# Minibinder design against an AcrR family transcriptional regulator from Micromonosporaceae

Target sequence: MRADARRNRARILQAAVEVFGAKGTSASTEEVARLAGVGIATVFRHFPTKEHLLRAVTALDLDEVAEQAADALATEDAAVAFVAVFSGLAEHVSTALLVDILTDGTESGTEEPVRVWWSALGMLLSRAQATGAIRADVTGAETIALLLGVCRAATSNSWPPETRRTALRVVFDGLRTSPSTPHDERERS

Starting binder sequence: MNWPRLVVRILQALAKRGEYRQALDFLEEFNESVMSYYEEYLPDGDPEIEELYEEYLAVREEIRRRA

The predicted pose of the binder on its target:
Amino acid sequence: MRADARRNRARILQAAVEVFGAKGTSASTEEVARLAGVGIATVFRHFPTKEHLLRAVTALDLDEVAEQAADALATEDAAVAFVAVFSGLAEHVSTALLVDILTDGTESGTEEPVRVWWSALGMLLSRAQATGAIRADVTGAETIALLLGVCRAATSNSWPPETRRTALRVVFDGLRTSPSTPHDERERS
Amino acid sequence: MNWPRLVVRILQALAKRGEYRQALDFLEEFNESVMSYYEEYLPDGDPEIEELYEEYLAVREEIRRRA
């Protein structure tokens, strides 16, 4: 019976990935059960709350972001890598879970994913600041707070995806060190 | 199962860059948790978990030898 229970769990998770991926975290657990071909009671037996199900789905969805993180750690451009990894996380997880991943406020049983992702992002940001690609006068905590603030605003105001991407790009641009340009001298020539 | 994969990929990336001191620090921070994960899930016989575990052991041995 353990093998049958794990097959049901896997079917529920696959269905949840499709349902939450298509409809976001507002989608119902009943829709997940229907797509998985199991009763709602079976879903609750494996995932006592919708939050437990969302956390499990997020763990599966992060494989693509994990490959991005590995690629980013292998490159020479840590600022580009930091942006790619944060953007990948923001596209694949709810804002509530993104907060858990990127802050010290963890729940029991979720600490290792948060600690691993925090450590990876911290390494990239620190390297980008050390090379001068990202400004050093903004701390890692302040950087994360700014980026999460955008994500919270996007969720609260139901922004189109393009608006969220643009807002995040503006924050990233403000974090990058820019060279001064001669033409900014008011056209003296 | 994303976080055990992330650990393996981070260790492999650090080892590929020759950053064995940083790789060892990361490894020793998470090794107990990764081993507890595999102790729980390897008995299921999932080929994907078995392959990832073999990758983890290989990169762990390399880092411990080279650091």

All structures and outcomes described here are computational predictions for the binding interface, not measurements.

## The contact faces of binder helices 1 and 2

Carrying R9H/Q22A, the binder is predicted to attach to the target less firmly. In the parent sequence, R9 on helix 1 forms a salt bridge with target E67 and rests on target A70, while Q22 on helix 2 lies against target M123. Histidine is shorter than arginine and mostly uncharged, which may cost the bridge, but the design yields no reliable pose to check.

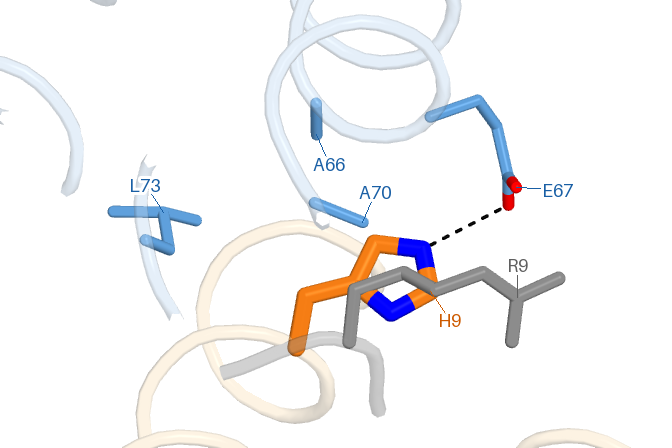
R9H near target A66, E67, A70 and L73, with the old side chain in gray, the new one in orange and target residues in blue. Dashes in these pictures mark polar contacts in a single prediction; the text goes by what most predictions agree on, which may be fewer bonds.

The L6Y/I63V design is set against the parent sequence, and its predicted binding is far superior. L6 on helix 1 makes nonpolar contacts with target A66, V116 and W117. Y6 keeps A66, lies against target D63 and hydrogen bonds to it, and binder W3 now reaches target V116. Position 63, on binder helix 3, has no lasting target contact, so the likelier cause is tyrosine's combination of a ring and a hydroxyl. Both mutations enter the parent sequence.

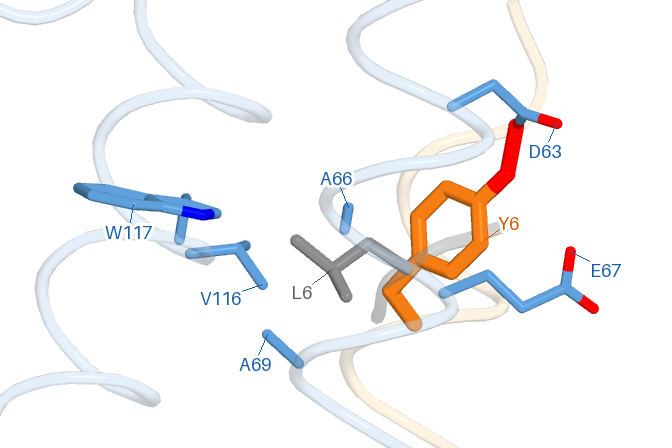
L6Y among target D63, A66, E67, V116 and W117.

For Q22I/F30H, the predicted effect on binding is strongly unfavorable. I22 touches target M123 just as Q22 does. F30 on helix 2 covers target R115, V116 and S119, whereas H30 packs only against V116 and hydrogen bonds to S119. Binder R9 also loses a salt bridge to target D71. A smaller, more polar ring may cover this patch less well.

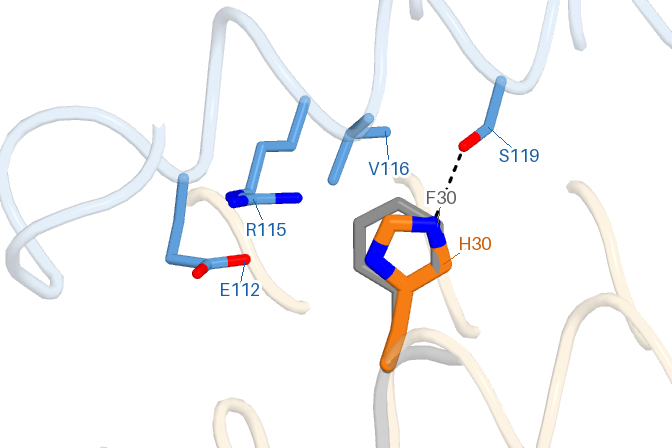
F30H beside target R115, V116 and S119, with the old binder laid onto the new pose.

Swapped into the parent sequence, E19D/F26W/E29R severely impairs predicted binding. D19, in the loop after helix 1, forms a salt bridge with target R127, which E19 only grazes. On helix 2, W26 extends the contacts of F26 from target S119 and M123 to V116 and A120. R29 keeps a hydrogen bond to target S119 and adds a backbone one with target R115. These richer contacts do not explain the loss.

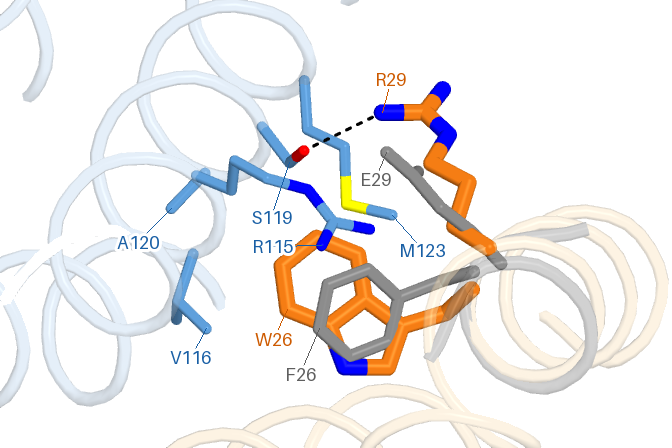
F26W and E29R with target R115, V116, S119, A120 and M123.

Y6S/F26Y/F30L, when placed in the parent sequence, shifts predicted binding sharply for the worse. Serine appears too short to replace Y6: the hydrogen bond to target D63 goes, and S6 only brushes the surface. Y26 keeps the partners of F26, L30 holds target R115 and V116 but not S119, and binder R9 loses its bridge to target D71. The damage may be shared among the mutations.

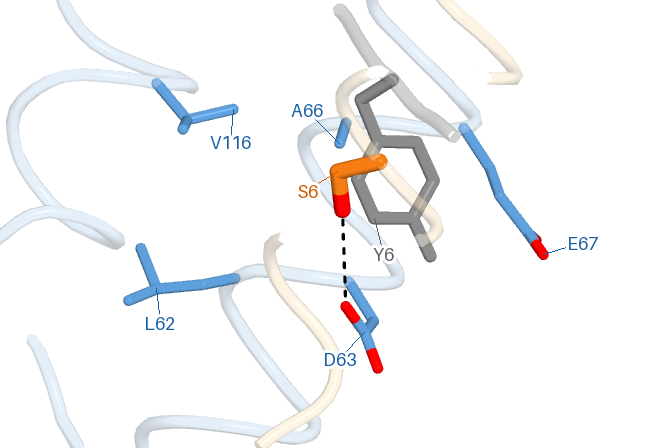
Y6S near target L62, D63, A66, E67 and V116.

## The two ends of binder helix 1

With M1S/A13I, the binder is expected to attach more firmly. M1 rests on target A59, while S1 scarcely meets target D63. On helix 1, A13 touches target A74, and the larger I13 reaches target L73 as well, a plausible nonpolar fit. The gain comes even though binder W3 leaves target V116 and binder S33 loses a hydrogen bond to target E112. Both mutations are carried forward.

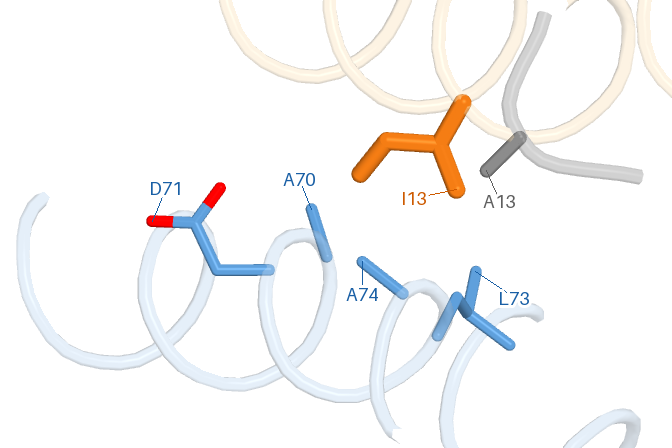
A13I next to target A70, D71, L73 and A74.

Compared with the parent sequence, the W3F/E29I design has far inferior predicted binding. W3, at the start of helix 1, lies on target E112 and P113, and E29 lightly touches target R115 and S119. The mutant docks differently, with F3 on target L89, W117 and L121 and I29 on target M123 and R127. The smaller ring, the lost charge or both may weaken the original placement.

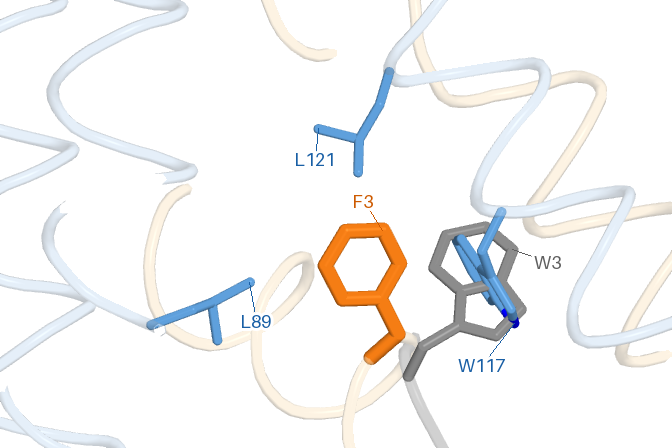
W3F with target L89, W117 and L121, the old binder laid onto the new pose.

I13A/Y38F/Y41R has essentially no effect on predicted binding, and the parent sequence stays as it is. A13 here touches both target L73 and A74, as I13 does, and helix 2 positions 38 and 41 make no consistent target contact. Elsewhere, binder S1 hydrogen bonds to target D63, R9 pairs with target E67 and R17 rests on target R127. Isoleucine thus seems dispensable, which cautions against crediting it alone for the M1S/A13I gain.

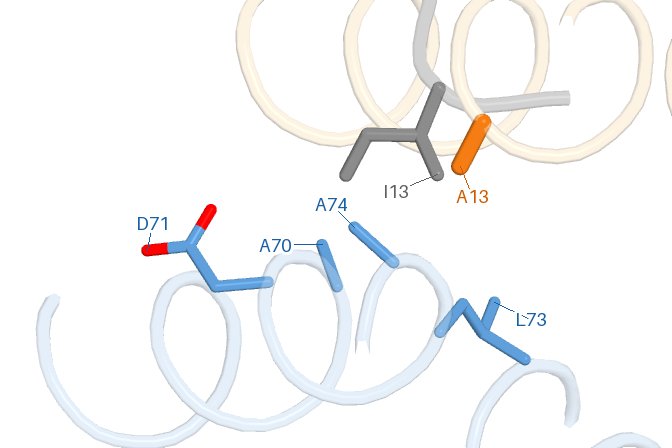
I13A next to target A70, D71, L73 and A74.

## Binder helix 2 and the N-terminus

Introducing R5K/E19L/F30R greatly impairs predicted binding. K5 on helix 1 gives up the salt bridge from R5 to target E67, and L19 cannot replace the one from E19 to target R127. R30 hydrogen bonds to target S119 but leaves target R115 and V116, possibly repelled by the former. The pose shifts, pulling binder W3 off target P113 and Y6 off target E67.

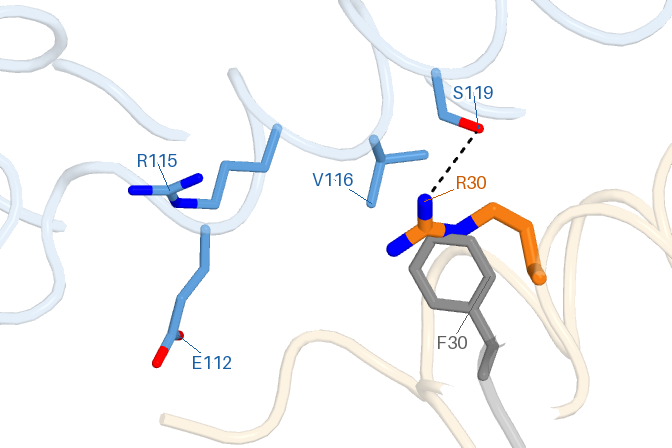
F30R near target E112, R115, V116 and S119.

Q22A/F30Y moves predicted binding far in the unfavorable direction. A22 loses target M123 and only skims target L73 and A74. Y30 lands on M123 instead of target R115, V116 and S119, while binder Y6 picks up V116. The added hydroxyl may fit poorly where F30 sits, though the shorter side chain at 22 could also contribute.

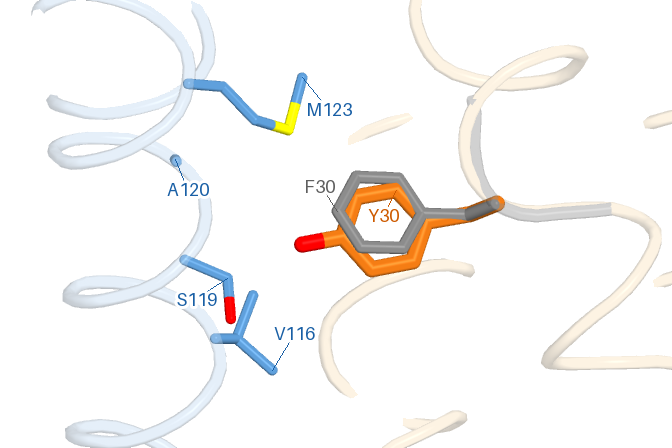
F30Y with target V116, S119, A120 and M123, the old binder laid onto the new pose.

Carrying W3P/Y41F, the binder is predicted to hold the target less firmly. The broad ring of W3 covers target E112 and P113, whereas P3 makes no stable contact, and position 41 stays clear of the target. Binder F30 also loses target S119. New contacts, including a hydrogen bond from binder N2 to target D63, apparently do not make up for the missing tryptophan.

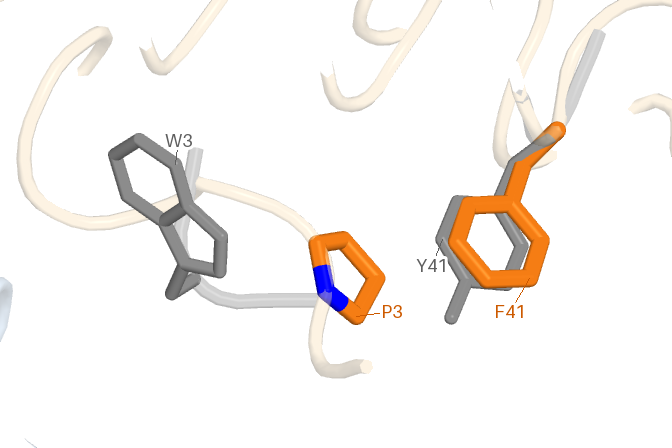
W3P and Y41F, with the old binder laid onto the new pose and no target residue near enough to draw.

Set against the parent sequence, the Q22M/F26E/F30W design is far inferior in predicted binding. M22 stays on target M123, and W30 keeps target R115 and V116 while trading S119 for E112. E26 hydrogen bonds to target S119 but abandons the packing of F26 on S119 and M123. A carboxylate is probably a poor partner for methionine, and a salt bridge gained between binder E29 and target R115 does not rescue the design.

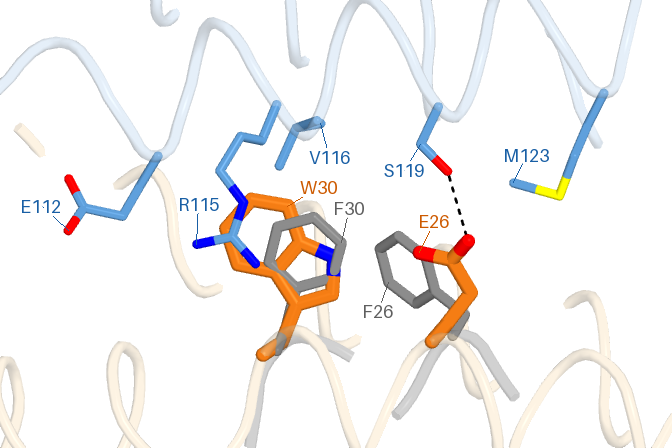
F30W and F26E with target E112, R115, V116, S119 and M123.

The predicted effect of Q22T/F30Q is unfavorable. T22 meets target L73 rather than M123, and Q30 replaces the ring's packing with a hydrogen bond to target S119. The pose slides: binder Y6 leaves target A66 and E67 for L62, and R9 pairs with target D63. This suggests that these helix 2 residues also help keep helix 1 in place.

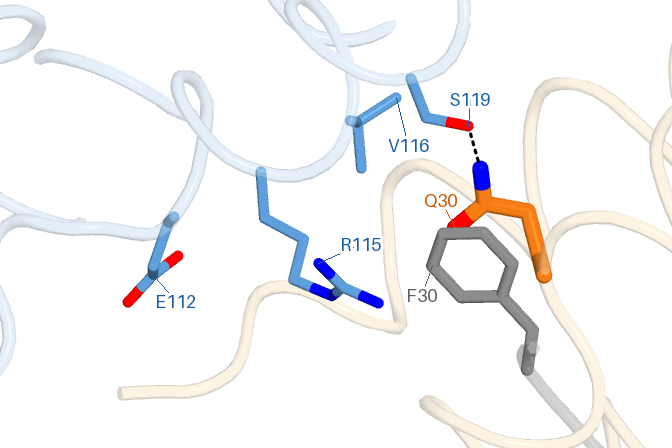
F30Q near target E112, R115, V116 and S119.

Swapped into the parent sequence, S1Y/E40H impairs predicted binding. Y1, like S1, only grazes target D63, and position 40 on helix 2 has no persistent target contact in either form. Binder S33 even regains its hydrogen bond to target E112, so the contacts leave this decline unexplained.

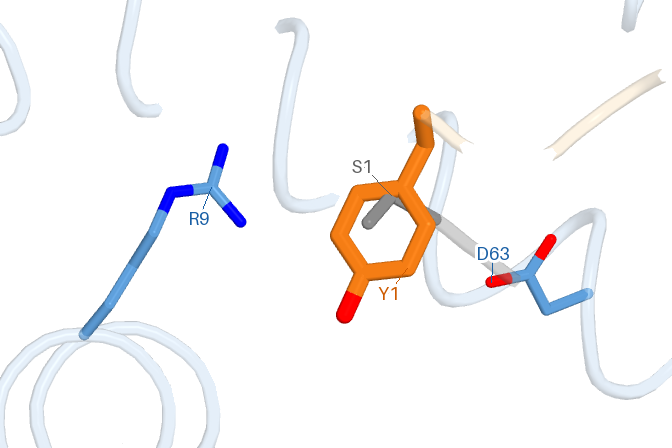
S1Y near target R9 and D63.

R9H/F30E, placed in the parent sequence, shifts predicted binding unfavorably. H9 rests on target A70 and D71, with a hydrogen bond to D71 in place of arginine's salt bridge. E30 forms a salt bridge with target R115 but uncovers target V116 and S119. The new charge pair seems not to repay the lost one and the lost nonpolar cover.

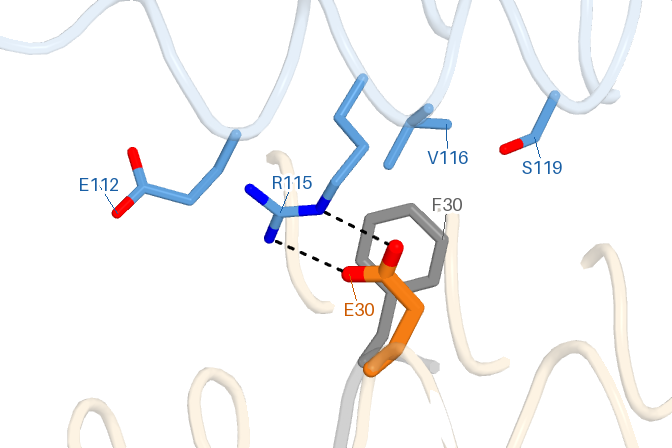
F30E with target E112, R115, V116 and S119.

## Around target M123 and R115

With L14Q/V34A/E54R, the binder is expected to attach more firmly. Q14 on helix 1 lies against target M123 just as L14 does, while positions 34 (helix 2) and 54 (helix 3) make no regular target contact. Binder R9 adds a salt bridge to target E67, and N2 gains a backbone hydrogen bond with target D63. In exchange, E19 loses its bridge to target R127, Y6 its bond to the D63 backbone, and F30 its contact with target S119. The mutated residues' own contacts do not explain the gain, which may be indirect. All three join the parent sequence.

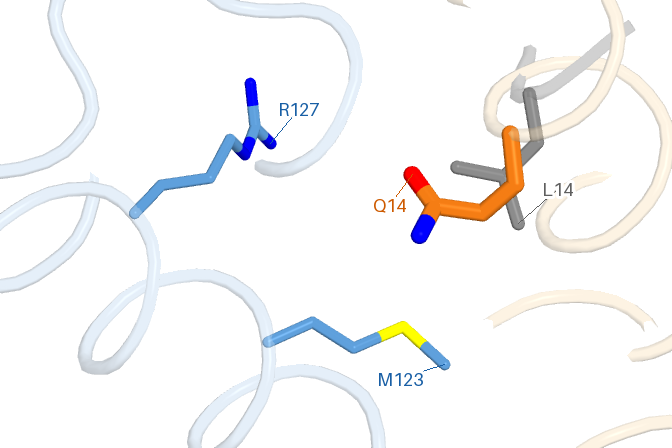
L14Q beside target M123 and R127.

The N2I/I13A/F30Y design proves far inferior to the parent sequence in predicted binding. It alters N2, with its backbone hydrogen bond to target D63, I13 on target L73 and A74, and F30 on target R115 and V116. No trustworthy pose emerges. Since alanine at 13 is tolerated in an earlier design, suspicion falls more on N2I and F30Y.

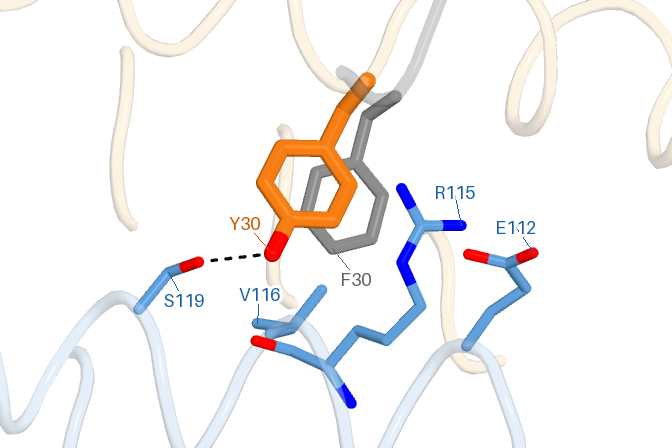
F30Y near target E112, R115, V116 and S119.

For S1M/F30S, the prediction is strongly unfavorable. M1 is as marginal at target D63 as S1 is. S30 just brushes target R115 and loses V116, probably because it is too small to cover them. Binder E29 also loses its salt bridge and backbone hydrogen bond with R115, and N2 its bond with D63.

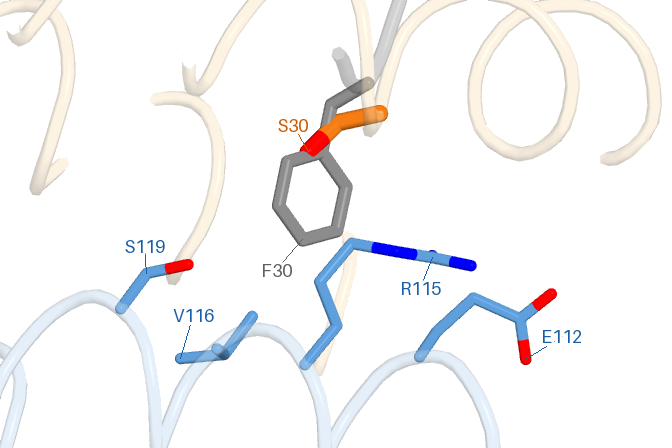
F30S near target E112, R115, V116 and S119.

## What the target wants from a binder

The best design carries M1S/L6Y/A13I/L14Q/V34A/E54R/I63V. It has a confidently modelled interface and far better predicted binding than the starting binder.

Final binder sequence: SNWPRYVVRILQIQAKRGEYRQALDFLEEFNESAMSYYEEYLPDGDPEIEELYREYLAVREEVRRRA

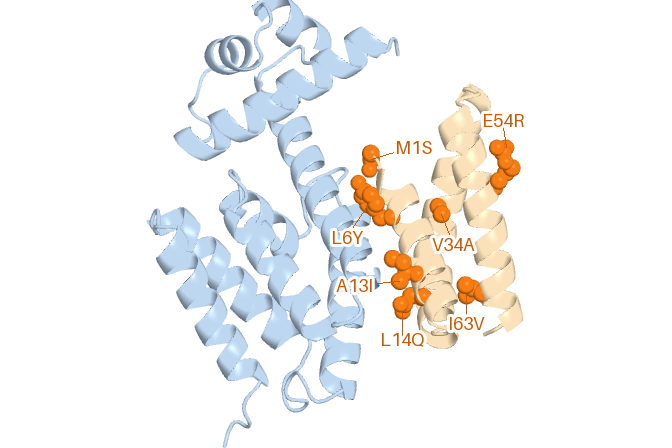
The whole final complex, with the target in pale blue, the binder in pale orange and side chains that differ from the start as orange spheres.

Every design changes several residues at once, so preferences at single positions are inferences. On binder helix 1, the predictions favor tryptophan at 3 over target E112 and P113, tyrosine at 6 to pack on target A66 and hydrogen bond to D63, and arginine at 9 to pair with target E67 and D71. Nonpolar residues at 10 and 13 suit target A70, L73 and A74, with either isoleucine or alanine workable at 13. Glutamine is accommodated at 14, against target M123.

On helix 2, the predictions favor phenylalanine at 26 against target S119 and M123, glutamate at 29 opposite target R115, and phenylalanine at 30 over R115 and V116. Every design that replaces F30 fares worse, whether the substitute is aromatic, aliphatic, polar or charged. So does every design that replaces Q22, although it makes no steady contact in the final model.

The predictions argue against shrinking W3 or Y6, removing the charge at 9, and trading the helix 2 phenylalanines for hydrogen bonds, salt bridges or extra bulk.